# Interface changes in a nanobody against a histidine kinase

The target was a histidine kinase from a Planctomycetota bacterium, possibly a single domain: MIRVSHIIANRARPFILDATMSIAEASRFLRKHHVGGAPVTADGRLVGFCSERDIVYRLVGDGRDPDKTVVAEIMSTNVITASPGETALECEDKMREAHVRHLPILEDGEVVACISLRNVLKSELAEYKLEVDCLTDYIRGA

The starting nanobody was: EVQLVESGGGLVQAGGSLRLSCVASGIEFELGNMAWYRQPPGNERDWVATIVEGVDIFADSVKGRFTVSRDNAKNTLYLQMNSLEPEDTATYYCWDKDNSIWGQGTLVTVSS

Here is the predicted structure of the unmutated complex.
Amino acid sequence: MIRVSHIIANRARPFILDATMSIAEASRFLRKHHVGGAPVTADGRLVGFCSERDIVYRLVGDGRDPDKTVVAEIMSTNVITASPGETALECEDKMREAHVRHLPILEDGEVVACISLRNVLKSELAEYKLEVDCLTDYIRGA
Amino acid sequence: EVQLVESGGGLVQAGGSLRLSCVASGIEFELGNMAWYRQPPGNERDWVATIVEGVDIFADSVKGRFTVSRDNAKNTLYLQMNSLEPEDTATYYCWDKDNSIWGQGTLVTVSS
């Protein structure tokens, strides 16, 4: 049983977008930090999530100008989140049911991390691999 | 199919107030993924507000004067417009981000 707190234990602070940032600026931010999306804040609070998918579908697909469009216009505003005490499996279920690939982690109303479906699946795979390796060593060593 | 119908527009004197409604219908809409825009005469549509649970986000030109709210039971978004100025004269639209669907618009005219 893997908890979010273990997945994020050694991570730097999350990369966060401001709601009034232009999409051109937001796109450069996502590229610079090699992330597929980021939580969006306004007045210090989580207000949305902006992903590469949002930009493709709601900006490029709608023929909108990235210099004249702000994050708040195209971001997803019904953001599903998790807490550090939740399990990887619970987070995977949340992401699957909500059809999202990223999950901001809140602690005391603050965004403390953002995990991806890839992060969760890699953590689960690593746990199973370790378990298999331990069982294999036990059988061969016995 | 999502359909959006705005109402509540009209003629108002500067300093006055109006409340606009956007009624959403259809199987696959979410009020939280909707926004208000306006189109002044002879100009392009401008973003006005994005509806966010807890903290709504406004364009600088209307911040402090406009508020938004929703009534999930009626599938309705509201735009409360206070301290109206002649520059607020525009056709106001609601927009569903997910379906790329606009309403028909409701005209607001603010006289000086």

The site combined a largely nonpolar patch (target Ala19, Val47 and Ala72) with polar neighbours, including target Arg45, Arg58 and Thr77. The binder's CDR2 covered the patch, CDR1 met target Thr77, CDR3 approached target Arg58, and framework Tyr37 and Trp47 lay against target Glu73.

All structures and binding effects here are a model's predictions, not measurements. Numbering is sequential along each chain. Every change was made in the binder, and each variant was compared with the incumbent, the best design so far.

## Gly54Ala, Ile57Val and Lys97Ala

With alanine in place of Gly54, valine in place of Ile57 and alanine in place of Lys97, the predicted hold loosened. No reliable pose emerged. Ile57 had covered the target's nonpolar patch and Lys97 had reached target Arg58, Ile74 and Met75, so shortening either may have cost contact.

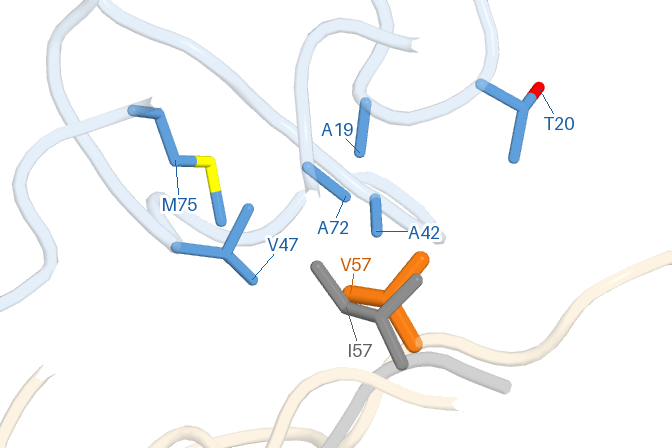
Valine in place of Ile57 near target Ala19, Val47 and Ala72, with the old side chain gray, the new orange and target residues blue. Throughout, dashed lines are the polar contacts of just the one model drawn; a bond that most other predictions lack is treated as absent in the text.

## Gly32Asp, Ile57Phe and Asp98His

Once aspartate stood in place of Gly32, phenylalanine in place of Ile57 and histidine in place of Asp98, modelled binding was far looser. Placement became uncertain. Histidine removed the negative charge paired with target Arg58, and phenylalanine may have crowded the patch.

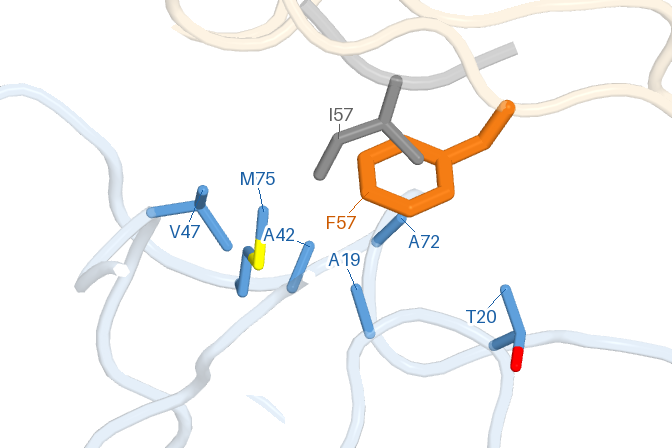
Phenylalanine in place of Ile57 near target Ala19, Val47 and Ala72.

## Ile57Lys and Ser100Asp

The result for lysine in place of Ile57 and aspartate in place of Ser100 was much poorer predicted binding. The pose was unresolved, but both charges seemed awkward: lysine on a nonpolar patch, and aspartate where serine had hydrogen-bonded to acidic target Asp62.

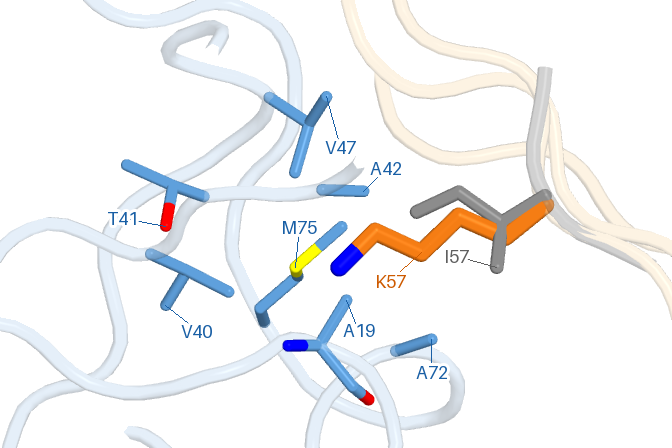
Lysine in place of Ile57, overlaid on the earlier pose near target Ala19, Val47 and Ala72.

## Ile57Met and Ser100Gly

Given methionine in place of Ile57 and glycine in place of Ser100, the computed hold weakened greatly. No dependable complex formed. Methionine lacked isoleucine's branched shape, and glycine lacked the hydroxyl that could bond to target Asp62; either could have mattered.

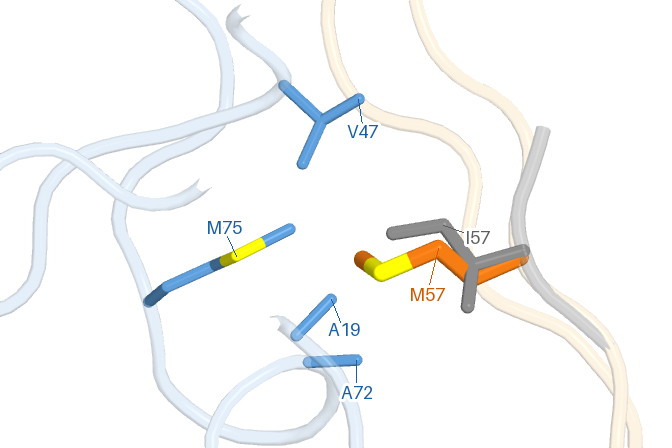
Methionine in place of Ile57, overlaid on the earlier pose near target Val47 and Ala72.

## Gly54Ser

Once serine was in place of Gly54, the binder was predicted to bind more loosely. Both residues only grazed target Arg45, so the contacts did not explain the loss.

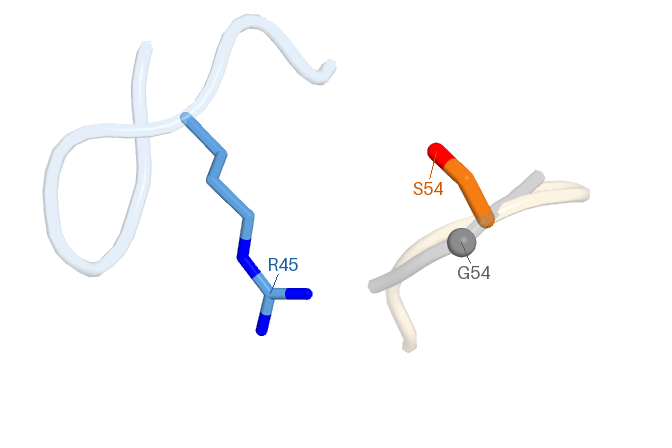
Serine in place of Gly54 near target Arg45.

## Gly32Tyr, Gly54Leu and Ser100Gly

Tyrosine in place of Gly32, leucine in place of Gly54 and glycine in place of Ser100 gave poorer predicted binding. The orientation was uncertain. Added bulk may have disturbed the loops, including Gly32's backbone hydrogen bond to target Thr77.

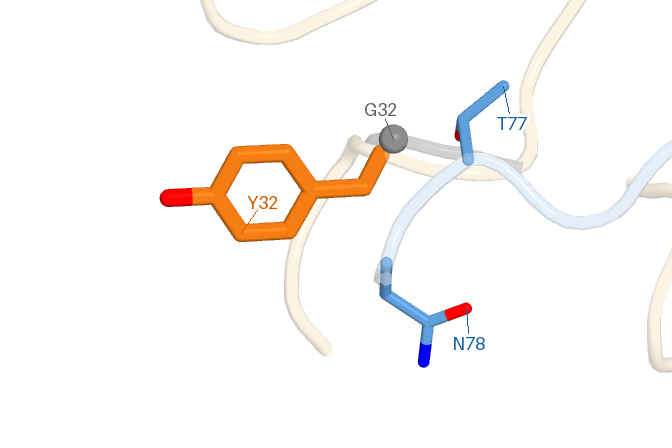
Tyrosine in place of Gly32 near target Thr77 and Asn78.

## Asn33Ala, Gly54Asp and Lys97Tyr

With alanine in place of Asn33, aspartate in place of Gly54 and tyrosine in place of Lys97, the modelled hold loosened sharply. No trustworthy pose remained. The replaced asparagine had hydrogen-bonded to target Thr77, and the lysine to the target Met75 backbone, but no single cause was isolated.

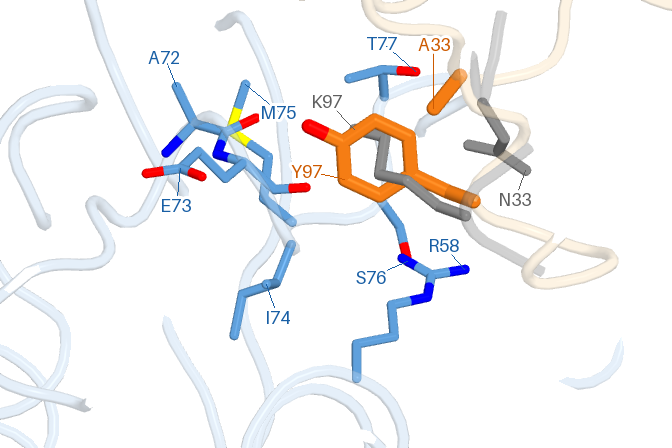
Tyrosine in place of Lys97 and alanine in place of Asn33, overlaid on the earlier pose near target Arg58, Met75 and Thr77.

## Val52Leu, Lys97Phe and Asp98Glu

Once leucine was in place of Val52, phenylalanine in place of Lys97 and glutamate in place of Asp98, expected binding was far looser. Placement was unreliable. The larger side chains may have fitted poorly against target Val47 and Arg58, although glutamate preserved the charge.

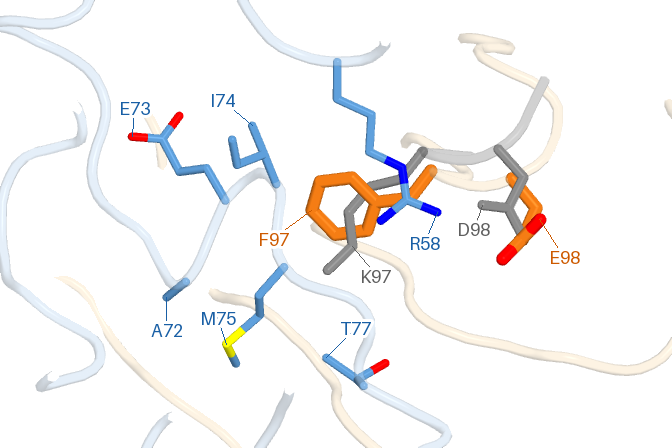
Phenylalanine in place of Lys97 and glutamate in place of Asp98, overlaid on the earlier pose near target Arg58 and Met75.

## Val55Ala and Lys97Asn

Alanine in place of Val55 and asparagine in place of Lys97 improved predicted binding, giving a new incumbent. Contacts nevertheless thinned: Ala55 only brushed target Val47, and Asn97 lightly met target Arg58, Glu73 and Met75. Removing a positive charge beside target Arg58 may have helped.

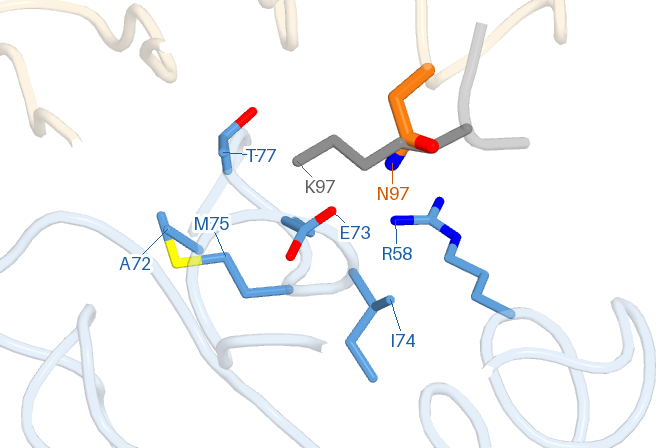
Asparagine in place of Lys97 near target Arg58, Glu73 and Met75.

## Asn33Gly, Asp98Gln and Asn99Thr

With glycine in place of Asn33, glutamine in place of Asp98 and threonine in place of Asn99, the predicted hold tightened, and all were retained. Position 33 exchanged a hydrogen bond to the target Met75 backbone for one from its own backbone to target Thr77. Asp98 had by then only skimmed target Arg58, and neither Gln98 nor Thr99 made stable contact. Binder Asn97 gained hydrogen bonds to target Arg58 and Met75, and Ile57 reached target Ala42, suggesting closer seating.

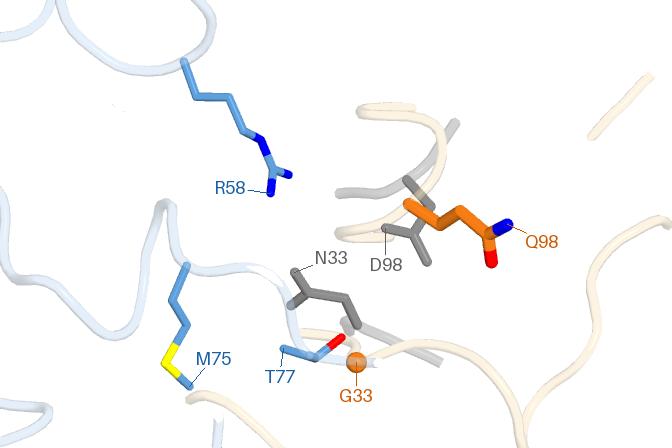
Glycine in place of Asn33 and glutamine in place of Asp98 near target Arg58, Met75 and Thr77.

## Gly33Ile

Once isoleucine was in place of Gly33, modelled binding was far looser. No credible pose was found. A branched side chain probably obstructed the backbone's close approach to target Thr77.

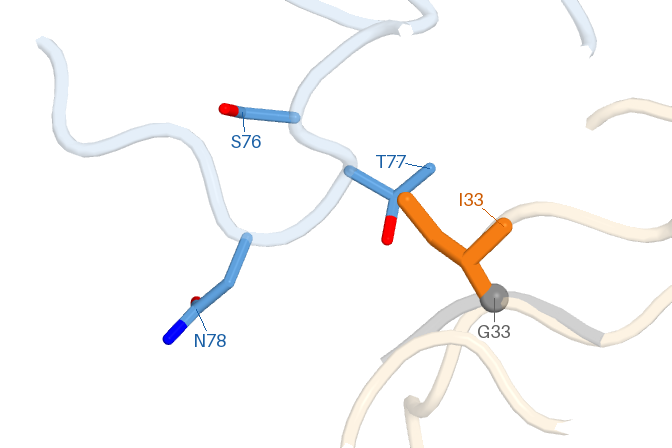
Isoleucine in place of Gly33, overlaid on the earlier pose near target Ser76, Thr77 and Asn78.

## Thr50Ile and Gly54Phe

The result for isoleucine in place of Thr50 and phenylalanine in place of Gly54 was much poorer predicted binding. The complex was poorly defined. Isoleucine could not reproduce threonine's hydrogen bond to the target Ala72 backbone, and phenylalanine may have disrupted Gly54's backbone bond to target Arg45.

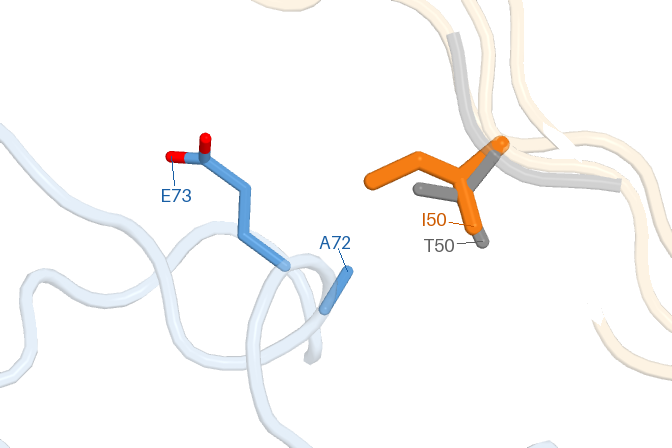
Isoleucine in place of Thr50 near target Ala72 and Glu73.

## Phe29Leu, Val52Ile and Asn97Tyr

Given leucine in place of Phe29, isoleucine in place of Val52 and tyrosine in place of Asn97, the computed hold weakened greatly. No pose could be trusted. Phe29 had made no lasting contact, but Val52 had rested against target Val47 and Thr77, and Asn97 had bonded to target Arg58 and Met75. Enlarging either may have been disruptive.

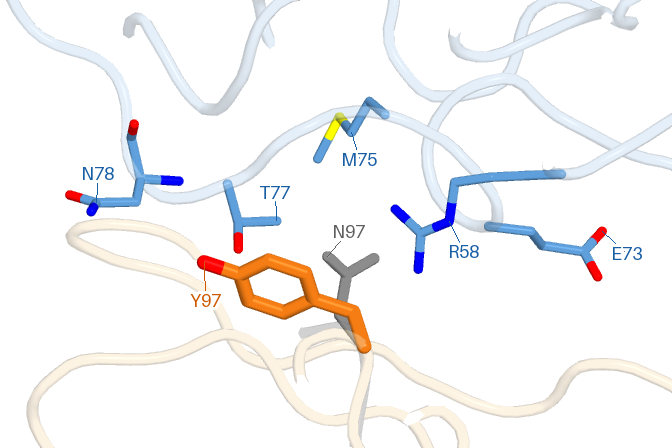
Tyrosine in place of Asn97, overlaid on the earlier pose near target Arg58, Met75 and Thr77.

## Gly32His

Once histidine was in place of Gly32, predicted binding was tighter, and this became the incumbent. Glycine had grazed target Thr77, whereas histidine made no persistent contact. The benefit was probably indirect, as binder Trp95 now lay against target Arg58 and Ser100 hydrogen-bonded to it.

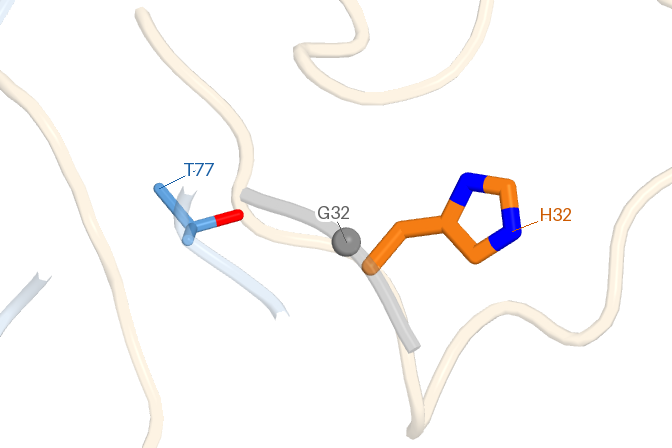
Histidine in place of Gly32 near target Thr77.

## Thr50Ser, Ile57Ala and Phe58Leu

Serine in place of Thr50, alanine in place of Ile57 and leucine in place of Phe58 gave far poorer predicted binding. Placement was doubtful. Thr50 had made only slight contact and Phe58 none consistently, so losing Ile57's coverage of the target's nonpolar patch was the likeliest cause.

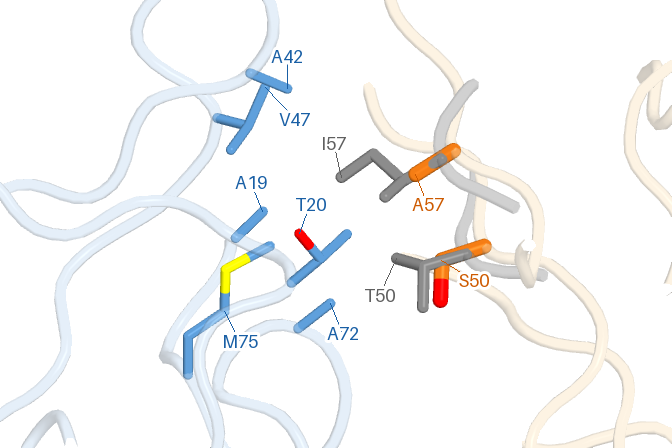
Alanine in place of Ile57 and serine in place of Thr50, overlaid on the earlier pose near target Ala19, Val47 and Ala72.

## Asp56Thr, Asn97Tyr and Ser100Glu

With threonine in place of Asp56, tyrosine in place of Asn97 and glutamate in place of Ser100, the predicted hold stayed about level, and the incumbent stood. Glu100 formed a salt bridge with target Arg58, while Tyr97 traded asparagine's hydrogen bonds for one to the target Ala72 backbone. Binder Gly33, Tyr37 and Gly54 also lost hydrogen bonds, perhaps offsetting the gains.

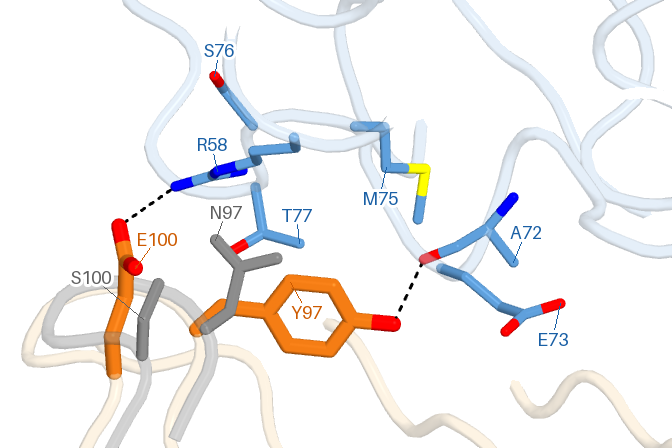
Tyrosine in place of Asn97 and glutamate in place of Ser100 near target Arg58, Ala72 and Thr77.

## Glu30Ser and Gly54Asp

Once serine was in place of Glu30 and aspartate in place of Gly54, modelled binding was much as before, and neither was kept. Position 30 stayed clear of the target, and Asp54 simply preserved the backbone hydrogen bond to target Arg45.

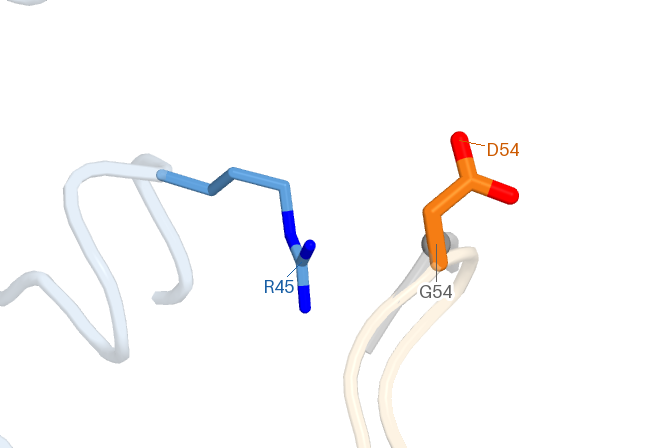
Aspartate in place of Gly54 near target Arg45.

## Leu31Tyr, Gly54Asp and Phe58Leu

Tyrosine in place of Leu31, aspartate in place of Gly54 and leucine in place of Phe58 improved predicted binding, and all were adopted. Asp54 now formed a salt bridge with target Arg45, and binder Asn97 gained a hydrogen bond to target Arg58. Since aspartate had brought no gain in the preceding variant, Tyr31 or Leu58, neither in stable target contact, may have helped position the loops.

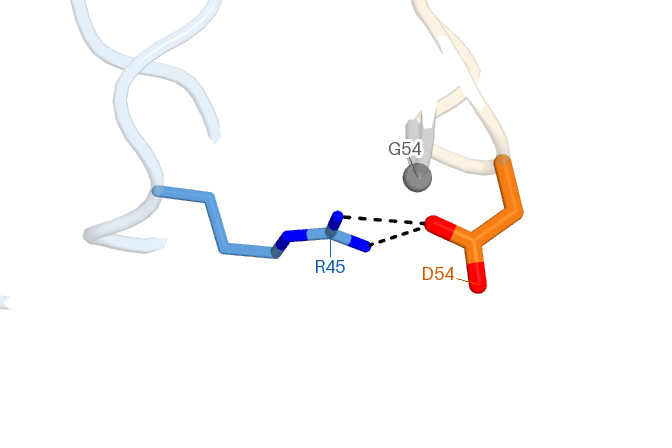
Aspartate in place of Gly54 near target Arg45.

## The resulting design and its interface

That variant was the best overall, with a confidently modelled interface and far better predicted binding than the start. It carried Tyr31, His32, Gly33, Asp54, Ala55, Leu58, Asn97, Gln98 and Thr99.

Its sequence was: EVQLVESGGGLVQAGGSLRLSCVASGIEFEYHGMAWYRQPPGNERDWVATIVEDADILADSVKGRFTVSRDNAKNTLYLQMNSLEPEDTATYYCWDNQTSIWGQGTLVTVSS

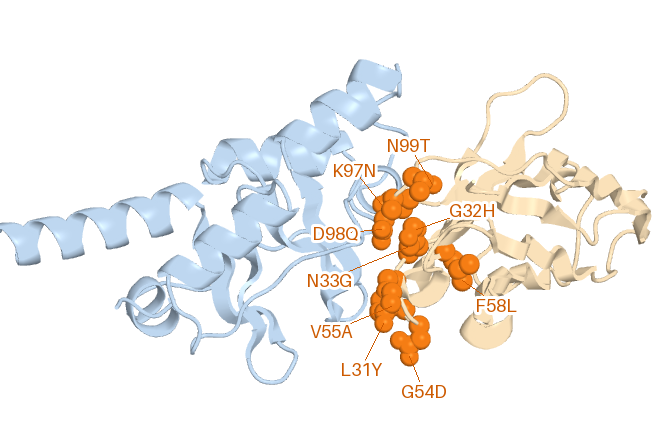
The final complex, with the target pale blue, the binder pale orange and the changed side chains as orange spheres.

The predictions favored a branched, nonpolar Ile57 over target Ala19, Ala42, Val47 and Ala72, supported by Val52 and by framework Tyr37 and Trp47 around target Glu73. At the polar margins, they favored acidic Glu53 and Asp54 beside target Arg45, a neutral hydrogen-bonding Asn97 among target Arg58, Met75 and Thr77, and Trp95 and Ser100 against target Arg58. Glycine at binder position 33 suited the close approach to target Thr77.

The clearest thing to avoid was bulk at position 33. Every variant replacing Ile57, enlarging Val52 or placing a large nonpolar residue at 54 also weakened predicted binding, although those changes were never tested alone.